The target is elongation factor P from Phocaeicola vulgatus.

Target sequence: MINAQDIKIGTAIRMDGKLYFCIDFLHVKPGKGNTFMRTKLKDVVNGYVLERRFNIGEKLEDVRVERRPHQYLYMEGADYIFMNQETFDQIPIAHDLINGVDFLLEGMVVDVVSDASTETVLFADVPVKVQMKITYTEPGLKGDTATNTLKPATVESGATVRVPLFINEGETIEIDTRDGSYVGRVKA

Starting binder: DPEIERLSRETQRGLVAAAVLFDILATGKFGRKDPPYVRRMRRAAEKNLRKGQEALKALERRLAQ

In silico complex, binder last:
Amino acid sequence: MINAQDIKIGTAIRMDGKLYFCIDFLHVKPGKGNTFMRTKLKDVVNGYVLERRFNIGEKLEDVRVERRPHQYLYMEGADYIFMNQETFDQIPIAHDLINGVDFLLEGMVVDVVSDASTETVLFADVPVKVQMKITYTEPGLKGDTATNTLKPATVESGATVRVPLFINEGETIEIDTRDGSYVGRVKA
Amino acid sequence: DPEIERLSRETQRGLVAAAVLFDILATGKFGRKDPPYVRRMRRAAEKNLRKGQEALKALERRLAQ
Repeated sequence: MINAQDIKIGTAIRMDGKLYFCIDFLHVKPGKGNTFMRTKLKDVVNGYVLERRFNIGEKLEDVRVERRPHQYLYMEGADYIFMNQETFDQIPIAHDLINGVDFLLEGMVVDVVSDASTETVLFADVPVKVQMKITYTEPGLKGDTATNTLKPATVESGATVRVPLFINEGETIEIDTRDGSYVGRVKA
Repeated sequence: DPEIERLSRETQRGLVAAAVLFDILATGKFGRKDPPYVRRMRRAAEKNLRKGQEALKALERRLAQ
């Protein structure tokens, strides 16, 4: 339990059977009326953001979260099998819990976020930036240097990334896994 | 057969984890001869190898029935 005035960005709370992360807050002191916290809460499961007000002194059920590095080993049925890099225990994680899963390769280390009290996996994050080799794309047009025209390219994970026309098959690129966007070329 | 499926999973989990950990131990550059992190990794590798081998033997017995 925490008091509403103790909410910070990143605070995890359970409310109405759902888990939320606080992504924004403001301590509001109106000229008349009670002081309150105006918060934006992101639902961990569906990503929906809601605005909620809490009176100062209101008790909230906080959730202690842990973020631990895990290495992706292989698939077992529909589950991704990860190994904790500190304990070396293995856990299965469902596809839908993995952010950036389209860019996940065997051997990658991801952050697994869990509820420390129940040891339940909440989600896993593939690294924000990854480097991947282009396995297929159409050859670029000669002399084209514009970066505002994009073409599809397939990378090692099988995902499609839109890249500038000058990018060729066999090149290694950097990708922002949050939105699947091309960041830049990686020098050999 | 659910038991065959369970034993197959346990075999794979043990043997793959052991292979990954022993590869790191064989190729890694740790600076110390036997730091605590390396000892934990070695123990985990050996535990996973034993569990995988035990599951494989049980699987082989089940399949021979």

All structures here are computed, so every effect on binding is a prediction rather than a measurement.

## Variant 1

Q: In the binder's first helix, Arg9 rests against target Glu76 and Gln12 against target Tyr74. Do p.Arg9Asn and p.Gln12Phe together render the binder less effective at binding?

A: Yes, it is predicted to be less effective, and no reliable bound structure emerges. Asparagine gives up reach and positive charge beside an acidic residue, while phenylalanine adds rigid bulk. Either could be responsible.

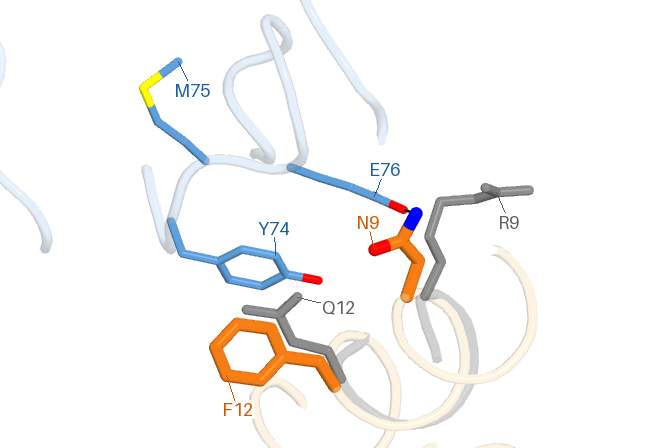
Replacements p.Arg9Asn and p.Gln12Phe near target Tyr74, Met75 and Glu76, with old side chains gray, new ones orange and target residues blue. Each close-up shows one of several predicted models, with close polar atoms joined by dashes; a bond that most other predictions lack is treated as absent in the text.

## Variant 2

Q: Binder Ala17, in the first helix, grazes target Leu73, Met83 and Gln90, while Ala44, in the second, meets target Phe88. After p.Ala17Met and p.Ala44Ile, does it bind more or less avidly?

A: Less avidly, the modelling suggests, and its placement becomes uncertain. One or both larger side chains may crowd a space that suits alanine.

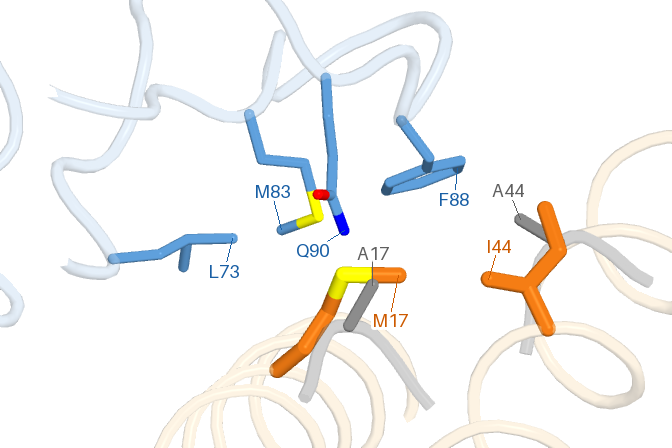
Replacements p.Ala17Met and p.Ala44Ile with target Leu73, Met83, Phe88 and Gln90.

## Variant 3

Q: Binder Tyr37, in the second helix, lies against target Phe88. Is p.Tyr37Phe likely to make the binder stickier?

A: No, it is predicted to be less sticky, with no dependable binding arrangement. Only the hydroxyl is removed, which suggests that a polar tip is useful here.

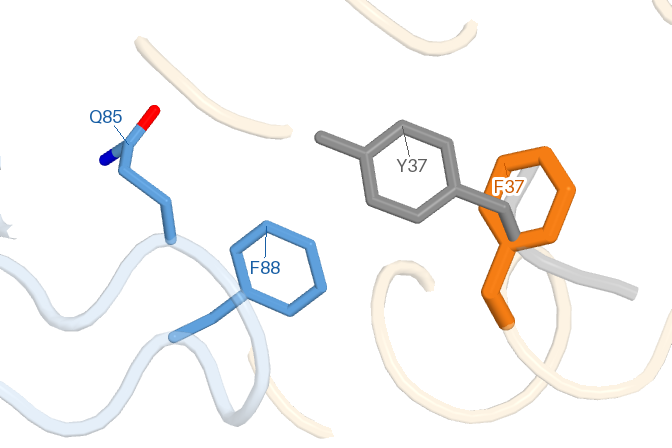
Replacement p.Tyr37Phe beside target Gln85 and Phe88.

## Variant 4

Q: Val20, in the binder's first helix, sits against target Leu73. Does p.Val20Ala make binding less effective?

A: Yes, weaker binding is predicted, and the binder cannot be placed with confidence. Alanine lacks valine's branching methyl groups and probably leaves a gap in the hydrophobic contact.

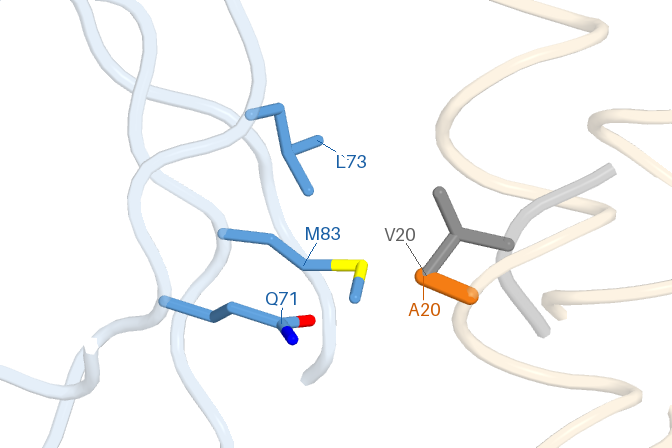
Replacement p.Val20Ala with target Gln71, Leu73 and Met83.

## Variant 5

Q: Binder Arg9 touches target Glu76. One helical turn along, Arg13 forms a salt bridge with that glutamate and a backbone hydrogen bond with target Gln90. After p.Arg9Glu and p.Arg13His, is binding more or less avid?

A: Less avid, by prediction, with no trustworthy complex. Glutamate may repel Glu76, and the shorter, mostly neutral histidine is a poor salt-bridge partner. Their effects cannot be separated here.

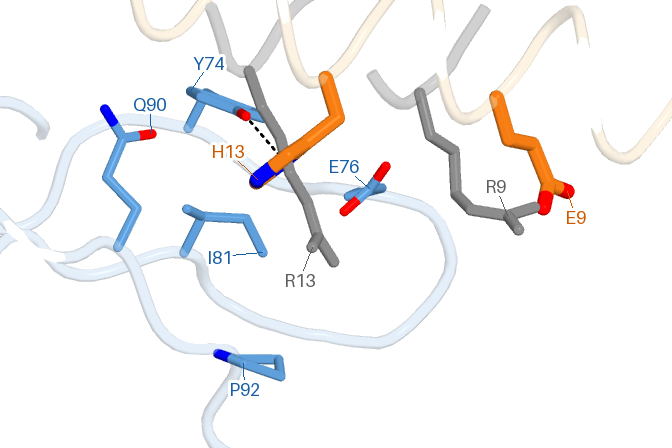
Replacements p.Arg9Glu and p.Arg13His near target Tyr74, Glu76 and Gln90.

## Variant 6

Q: Neither Ser8, in the binder's first helix, nor Arg32, in its loop, keeps contact with the target. Are p.Ser8Leu and p.Arg32Glu likely to make it stickier?

A: No, predicted binding is about the same. The new residues also stay clear of the target, which may explain why even a charge reversal is tolerated. Neither is kept.

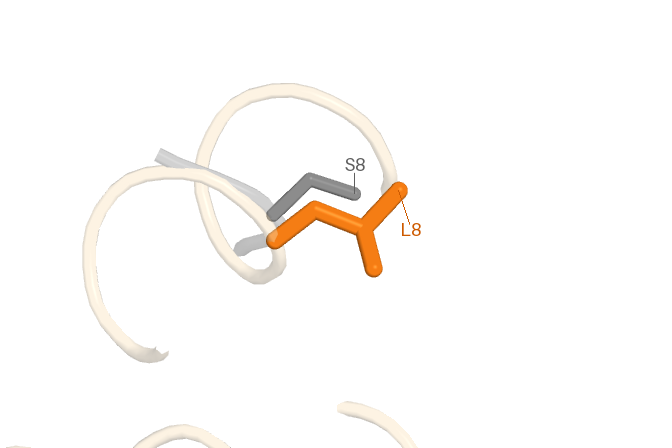
Replacement p.Ser8Leu, with no target residue close enough to draw.

## Variant 7

Q: Binder Arg13 pairs with target Glu76 and hydrogen bonds to Gln90. Does p.Arg13Gln alone render the binder less effective?

A: Yes, computed binding falls, and the docking becomes unreliable. Glutamine can still form hydrogen bonds but is shorter and uncharged, so arginine's reach and salt bridge probably matter.

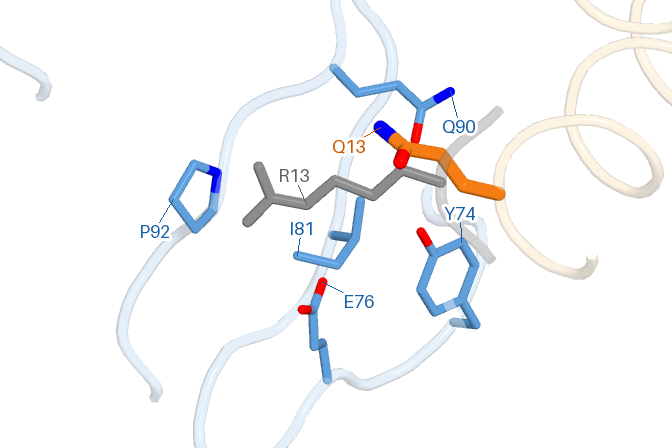
Replacement p.Arg13Gln near target Tyr74, Glu76 and Gln90.

## Variant 8

Q: In the binder's first helix, Arg13 engages target Glu76 and Gln90, and Leu21 nestles against target Met83 and Phe88. After p.Arg13Ile and p.Leu21Val, does it bind more or less avidly?

A: Less avidly, it appears from the modelling, which finds no convincing placement. Isoleucine cannot form the salt bridge, and that loss might suffice. Valine may also fall short of the hydrophobic patch.

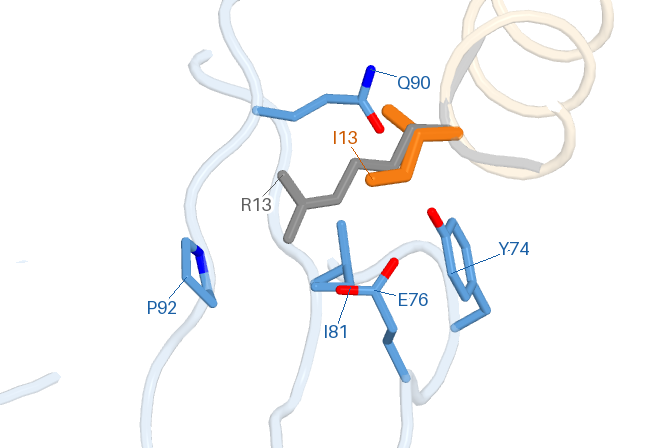
Replacement p.Arg13Ile, overlaid on the earlier design's pose, near target Tyr74, Glu76 and Gln90.

## Variant 9

Q: Binder Tyr37 leans on target Phe88. Is p.Tyr37Lys likely to make the binder stickier?

A: No, binding is expected to stay about the same. Lys37 still lies against Phe88. Binder Ala17 settles against target Gln90, while the Arg9 contact with Glu76, the Gln12 contact with Tyr74 and the Arg13 bond to Gln90 disappear. Lysine, like tyrosine, combines a nonpolar stretch with a polar end, which may be why it fares better than phenylalanine. The starting design remains the running best.

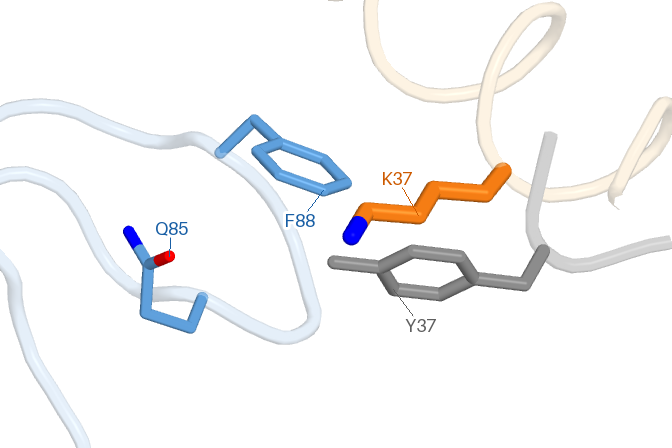
Replacement p.Tyr37Lys beside target Gln85 and Phe88.

## Variant 10

Q: Binder Leu21 fits against target Met83 and Phe88. Does p.Leu21Trp leave the binder less effective?

A: Yes, it is predicted to be less effective, and its position on the target is unresolved. Tryptophan is hydrophobic too, but its broad, rigid rings probably fit poorly in a space shaped for leucine.

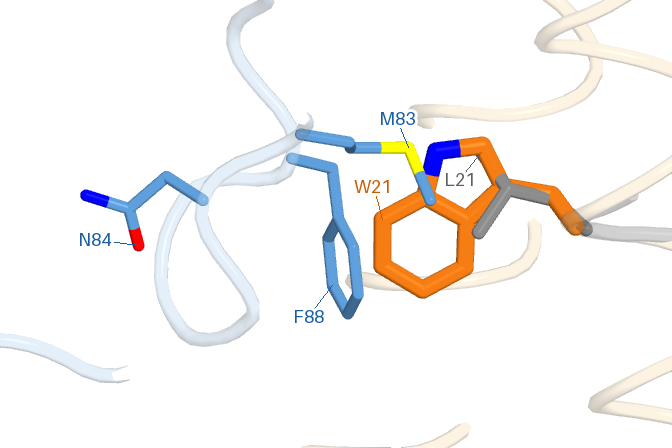
Replacement p.Leu21Trp, overlaid on the earlier design's pose, with target Met83, Asn84 and Phe88.

## Variant 11

Q: Binder Arg13 bonds with target Glu76 and Gln90, and Leu21 touches Met83 and Phe88. After p.Arg13Met and p.Leu21Pro, is binding more or less avid?

A: Less avid, according to the prediction, and no credible complex forms. Methionine keeps much of arginine's length without its charge, and proline tends to disrupt a helix. Either could account for the loss.

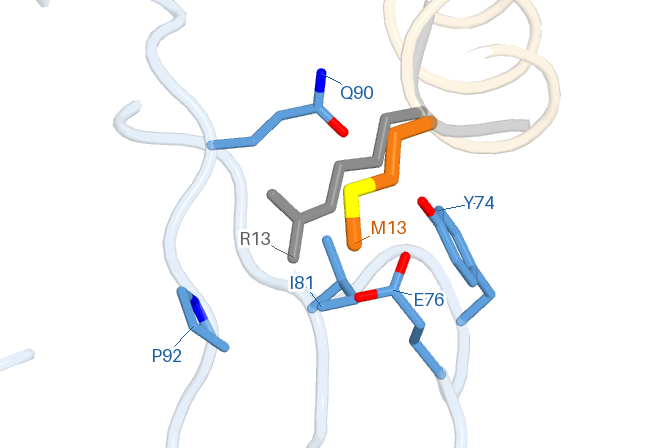
Replacement p.Arg13Met, overlaid on the earlier design's pose, near target Tyr74, Glu76 and Gln90.

## Variant 12

Q: Pro36, at the start of the binder's second helix, has no lasting contact with the target. Is p.Pro36Lys likely to make the binder stickier?

A: Yes, it is predicted to be far stickier, and this becomes the running best. Lys36 makes no steady contact either, but the binder shifts. Arg13 now lies along target Tyr74 and Glu76, and Val20 reaches target Glu106. Gln12 leaves Tyr74, Leu21 leaves Phe88, and the Arg13 bond to Gln90 is lost.

These contacts do not clearly explain the gain. Removing proline's backbone constraint may let the helices seat differently.

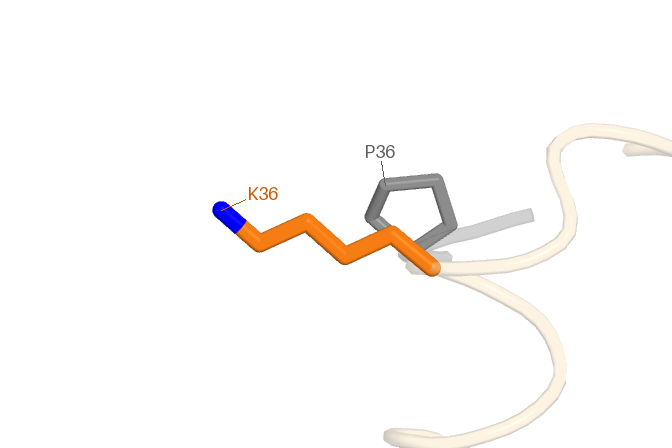
Replacement p.Pro36Lys, with the earlier binder overlaid on the variant's pose and no target residue close enough to draw.

## Variant 13

Q: In the running best, Ile4 of the first helix makes no steady target contact, while Tyr37 touches target Gln85 and Phe88 and hydrogen bonds to Gln85. Do p.Ile4Asp and p.Tyr37Phe render the binder less effective?

A: Yes, predicted binding weakens. Asp4 stays off the target, and Phe37 holds Phe88 but loses Gln85. The binder moves, bringing its Phe30 against target Gln71 and separating Arg13 from Tyr74, Val20 from Glu106 and Ile24 from Gly107. The missing hydroxyl is a plausible cause, given variant 3, although Asp4 may contribute.

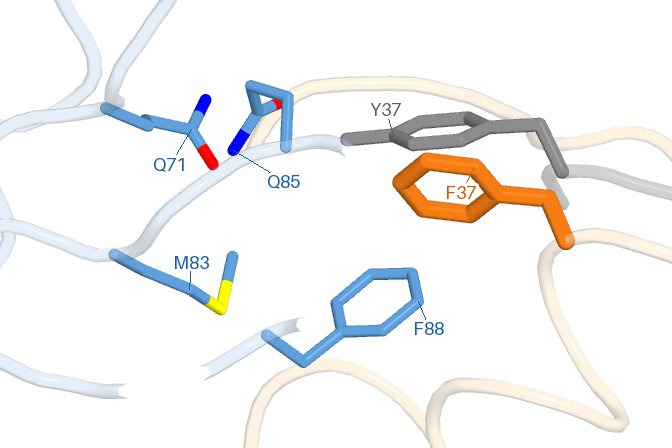
Replacement p.Tyr37Phe with target Gln71, Met83, Gln85 and Phe88.

## Variant 14

Q: Binder Arg13 lies against target Tyr74 and forms a salt bridge with Glu76, while Tyr37 bonds to Gln85 and touches Phe88. After p.Arg13Gln and p.Tyr37Lys, does the binder bind more or less avidly?

A: Far less avidly, the prediction says, with no reliable docking. Losing the salt bridge is a likely cause, since p.Arg13Gln alone was harmful. Lys37 was tolerated earlier, but may cost more now that it displaces a tyrosine bonded to Gln85.

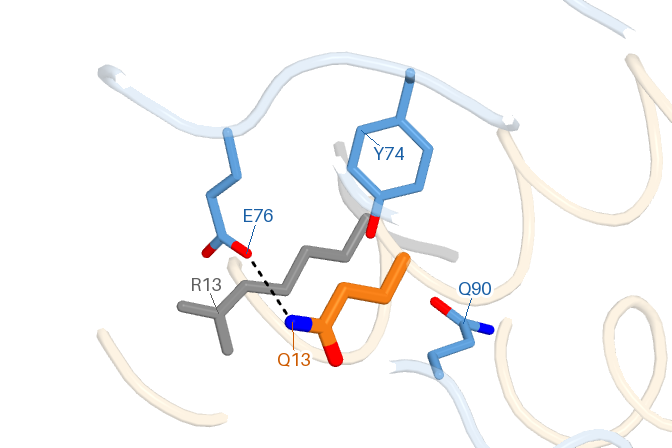
Replacement p.Arg13Gln near target Tyr74, Glu76 and Gln90.

## Variant 15

Q: In the running best's first helix, Gln12 has no steady target contact and Ile24 touches target Gly107. Are p.Gln12Arg and p.Ile24Lys likely to make the binder stickier?

A: Yes, it is predicted to be stickier, and both replacements join Lys36 in the running best. Arg12 lies against target Tyr74 and hydrogen bonds to the Met75 backbone, while Lys24 hydrogen bonds to Gln71 and Gln85.

As the binder shifts, Arg13 regains its bond to Gln90, Leu21 returns to Phe88, and Tyr37 bonds to the Gln85 backbone. Arg13 stops lying along Tyr74 and Glu76 but keeps its salt bridge, and Val20 leaves Glu106. Long hydrogen-bond donors seem to suit these polar edges of the site, though neither replacement can be credited alone.

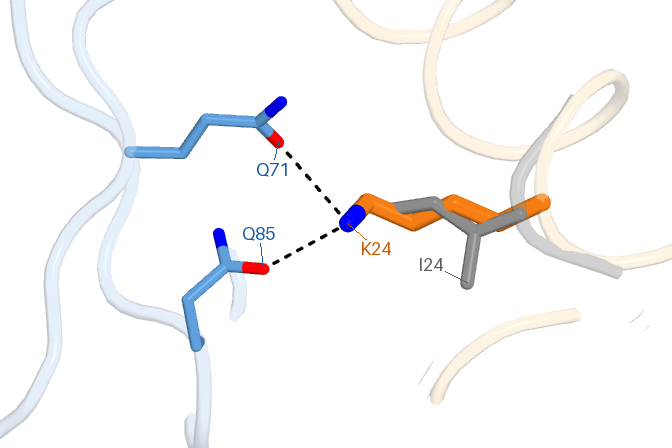
Replacement p.Ile24Lys with target Gln71 and Gln85, the earlier binder overlaid on the variant's pose.

## Variant 16

Q: Binder Ser8, in the first helix, and Leu49, in the second, both lack steady target contacts. Do p.Ser8Leu and p.Leu49Glu render the binder less effective?

A: No, it is predicted to be about equally effective. Neither new side chain engages the target, probably leaving the interface undisturbed, and neither is carried forward.

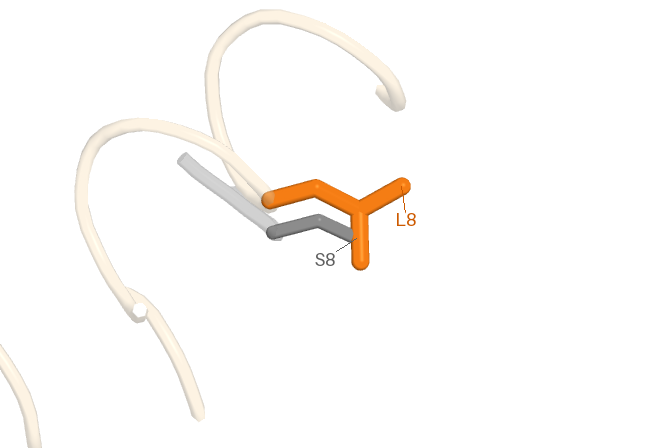
Replacement p.Ser8Leu, with no target residue near enough to show.

## Variant 17

Q: Binder Ser8 still sits apart from the target. After p.Ser8Leu alone, is binding more or less avid?

A: Apparently neither, as predicted binding is essentially unchanged. Leu8 finds no steady partner, so its added hydrophobic surface seems to go unused. The running best stands.

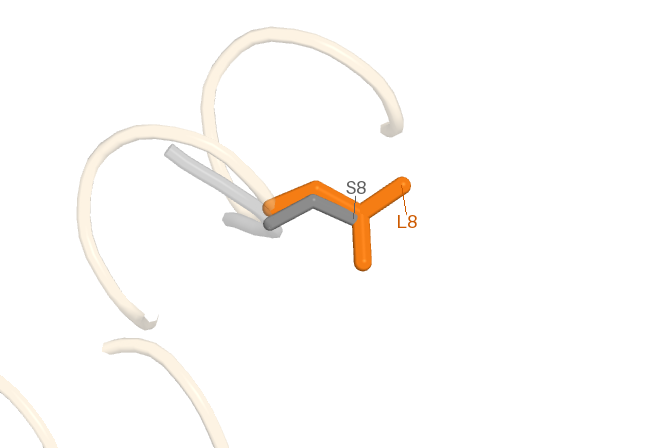
Replacement p.Ser8Leu, with no target residue within drawing range.

## What the target favors

The best design overall is variant 15, carrying p.Gln12Arg, p.Ile24Lys and p.Pro36Lys. It is predicted to bind far better than the starting design, with a confidently modelled interface.

Final binder: DPEIERLSRETRRGLVAAAVLFDKLATGKFGRKDPKYVRRMRRAAEKNLRKGQEALKALERRLAQ

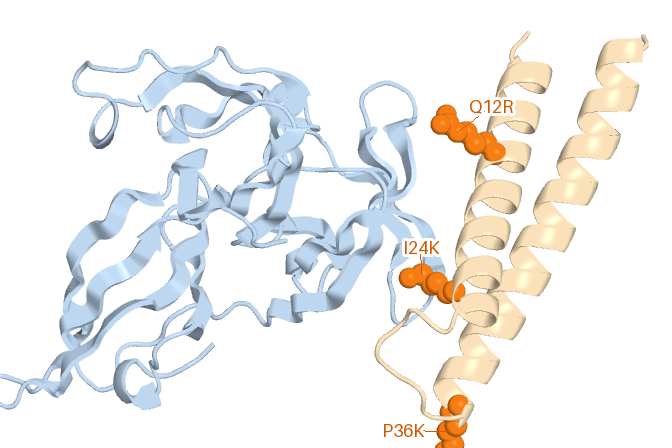
The whole final complex, with the target pale blue, the binder pale orange and side chains that differ from the start as orange spheres.

The predictions favor a snug hydrophobic center. Binder Val16 covers target Tyr74, Val20 meets Leu73, and Leu21 meets Met83 and Phe88. Binder Tyr37, Arg40, Met41 and Ala44 also gather around Phe88.

Around that center, they favor long, positively charged side chains: Arg9 and Arg13 at target Glu76, Arg12 at Tyr74 and the Met75 backbone, Lys24 at Gln71 and Gln85, and Arg40 at the Glu86 backbone. Position 37 appears to need a polar tip, with tyrosine bonding to Gln85. Lysine is preferred to proline at position 36, despite making no steady contact.

The predictions argue against replacing Arg13, shrinking Val20, placing tryptophan at 21 or phenylalanine at 37, and enlarging Ala17 and Ala44 together. The replacements tried at positions 8, 32 and 49, away from the interface, offer no predicted gain.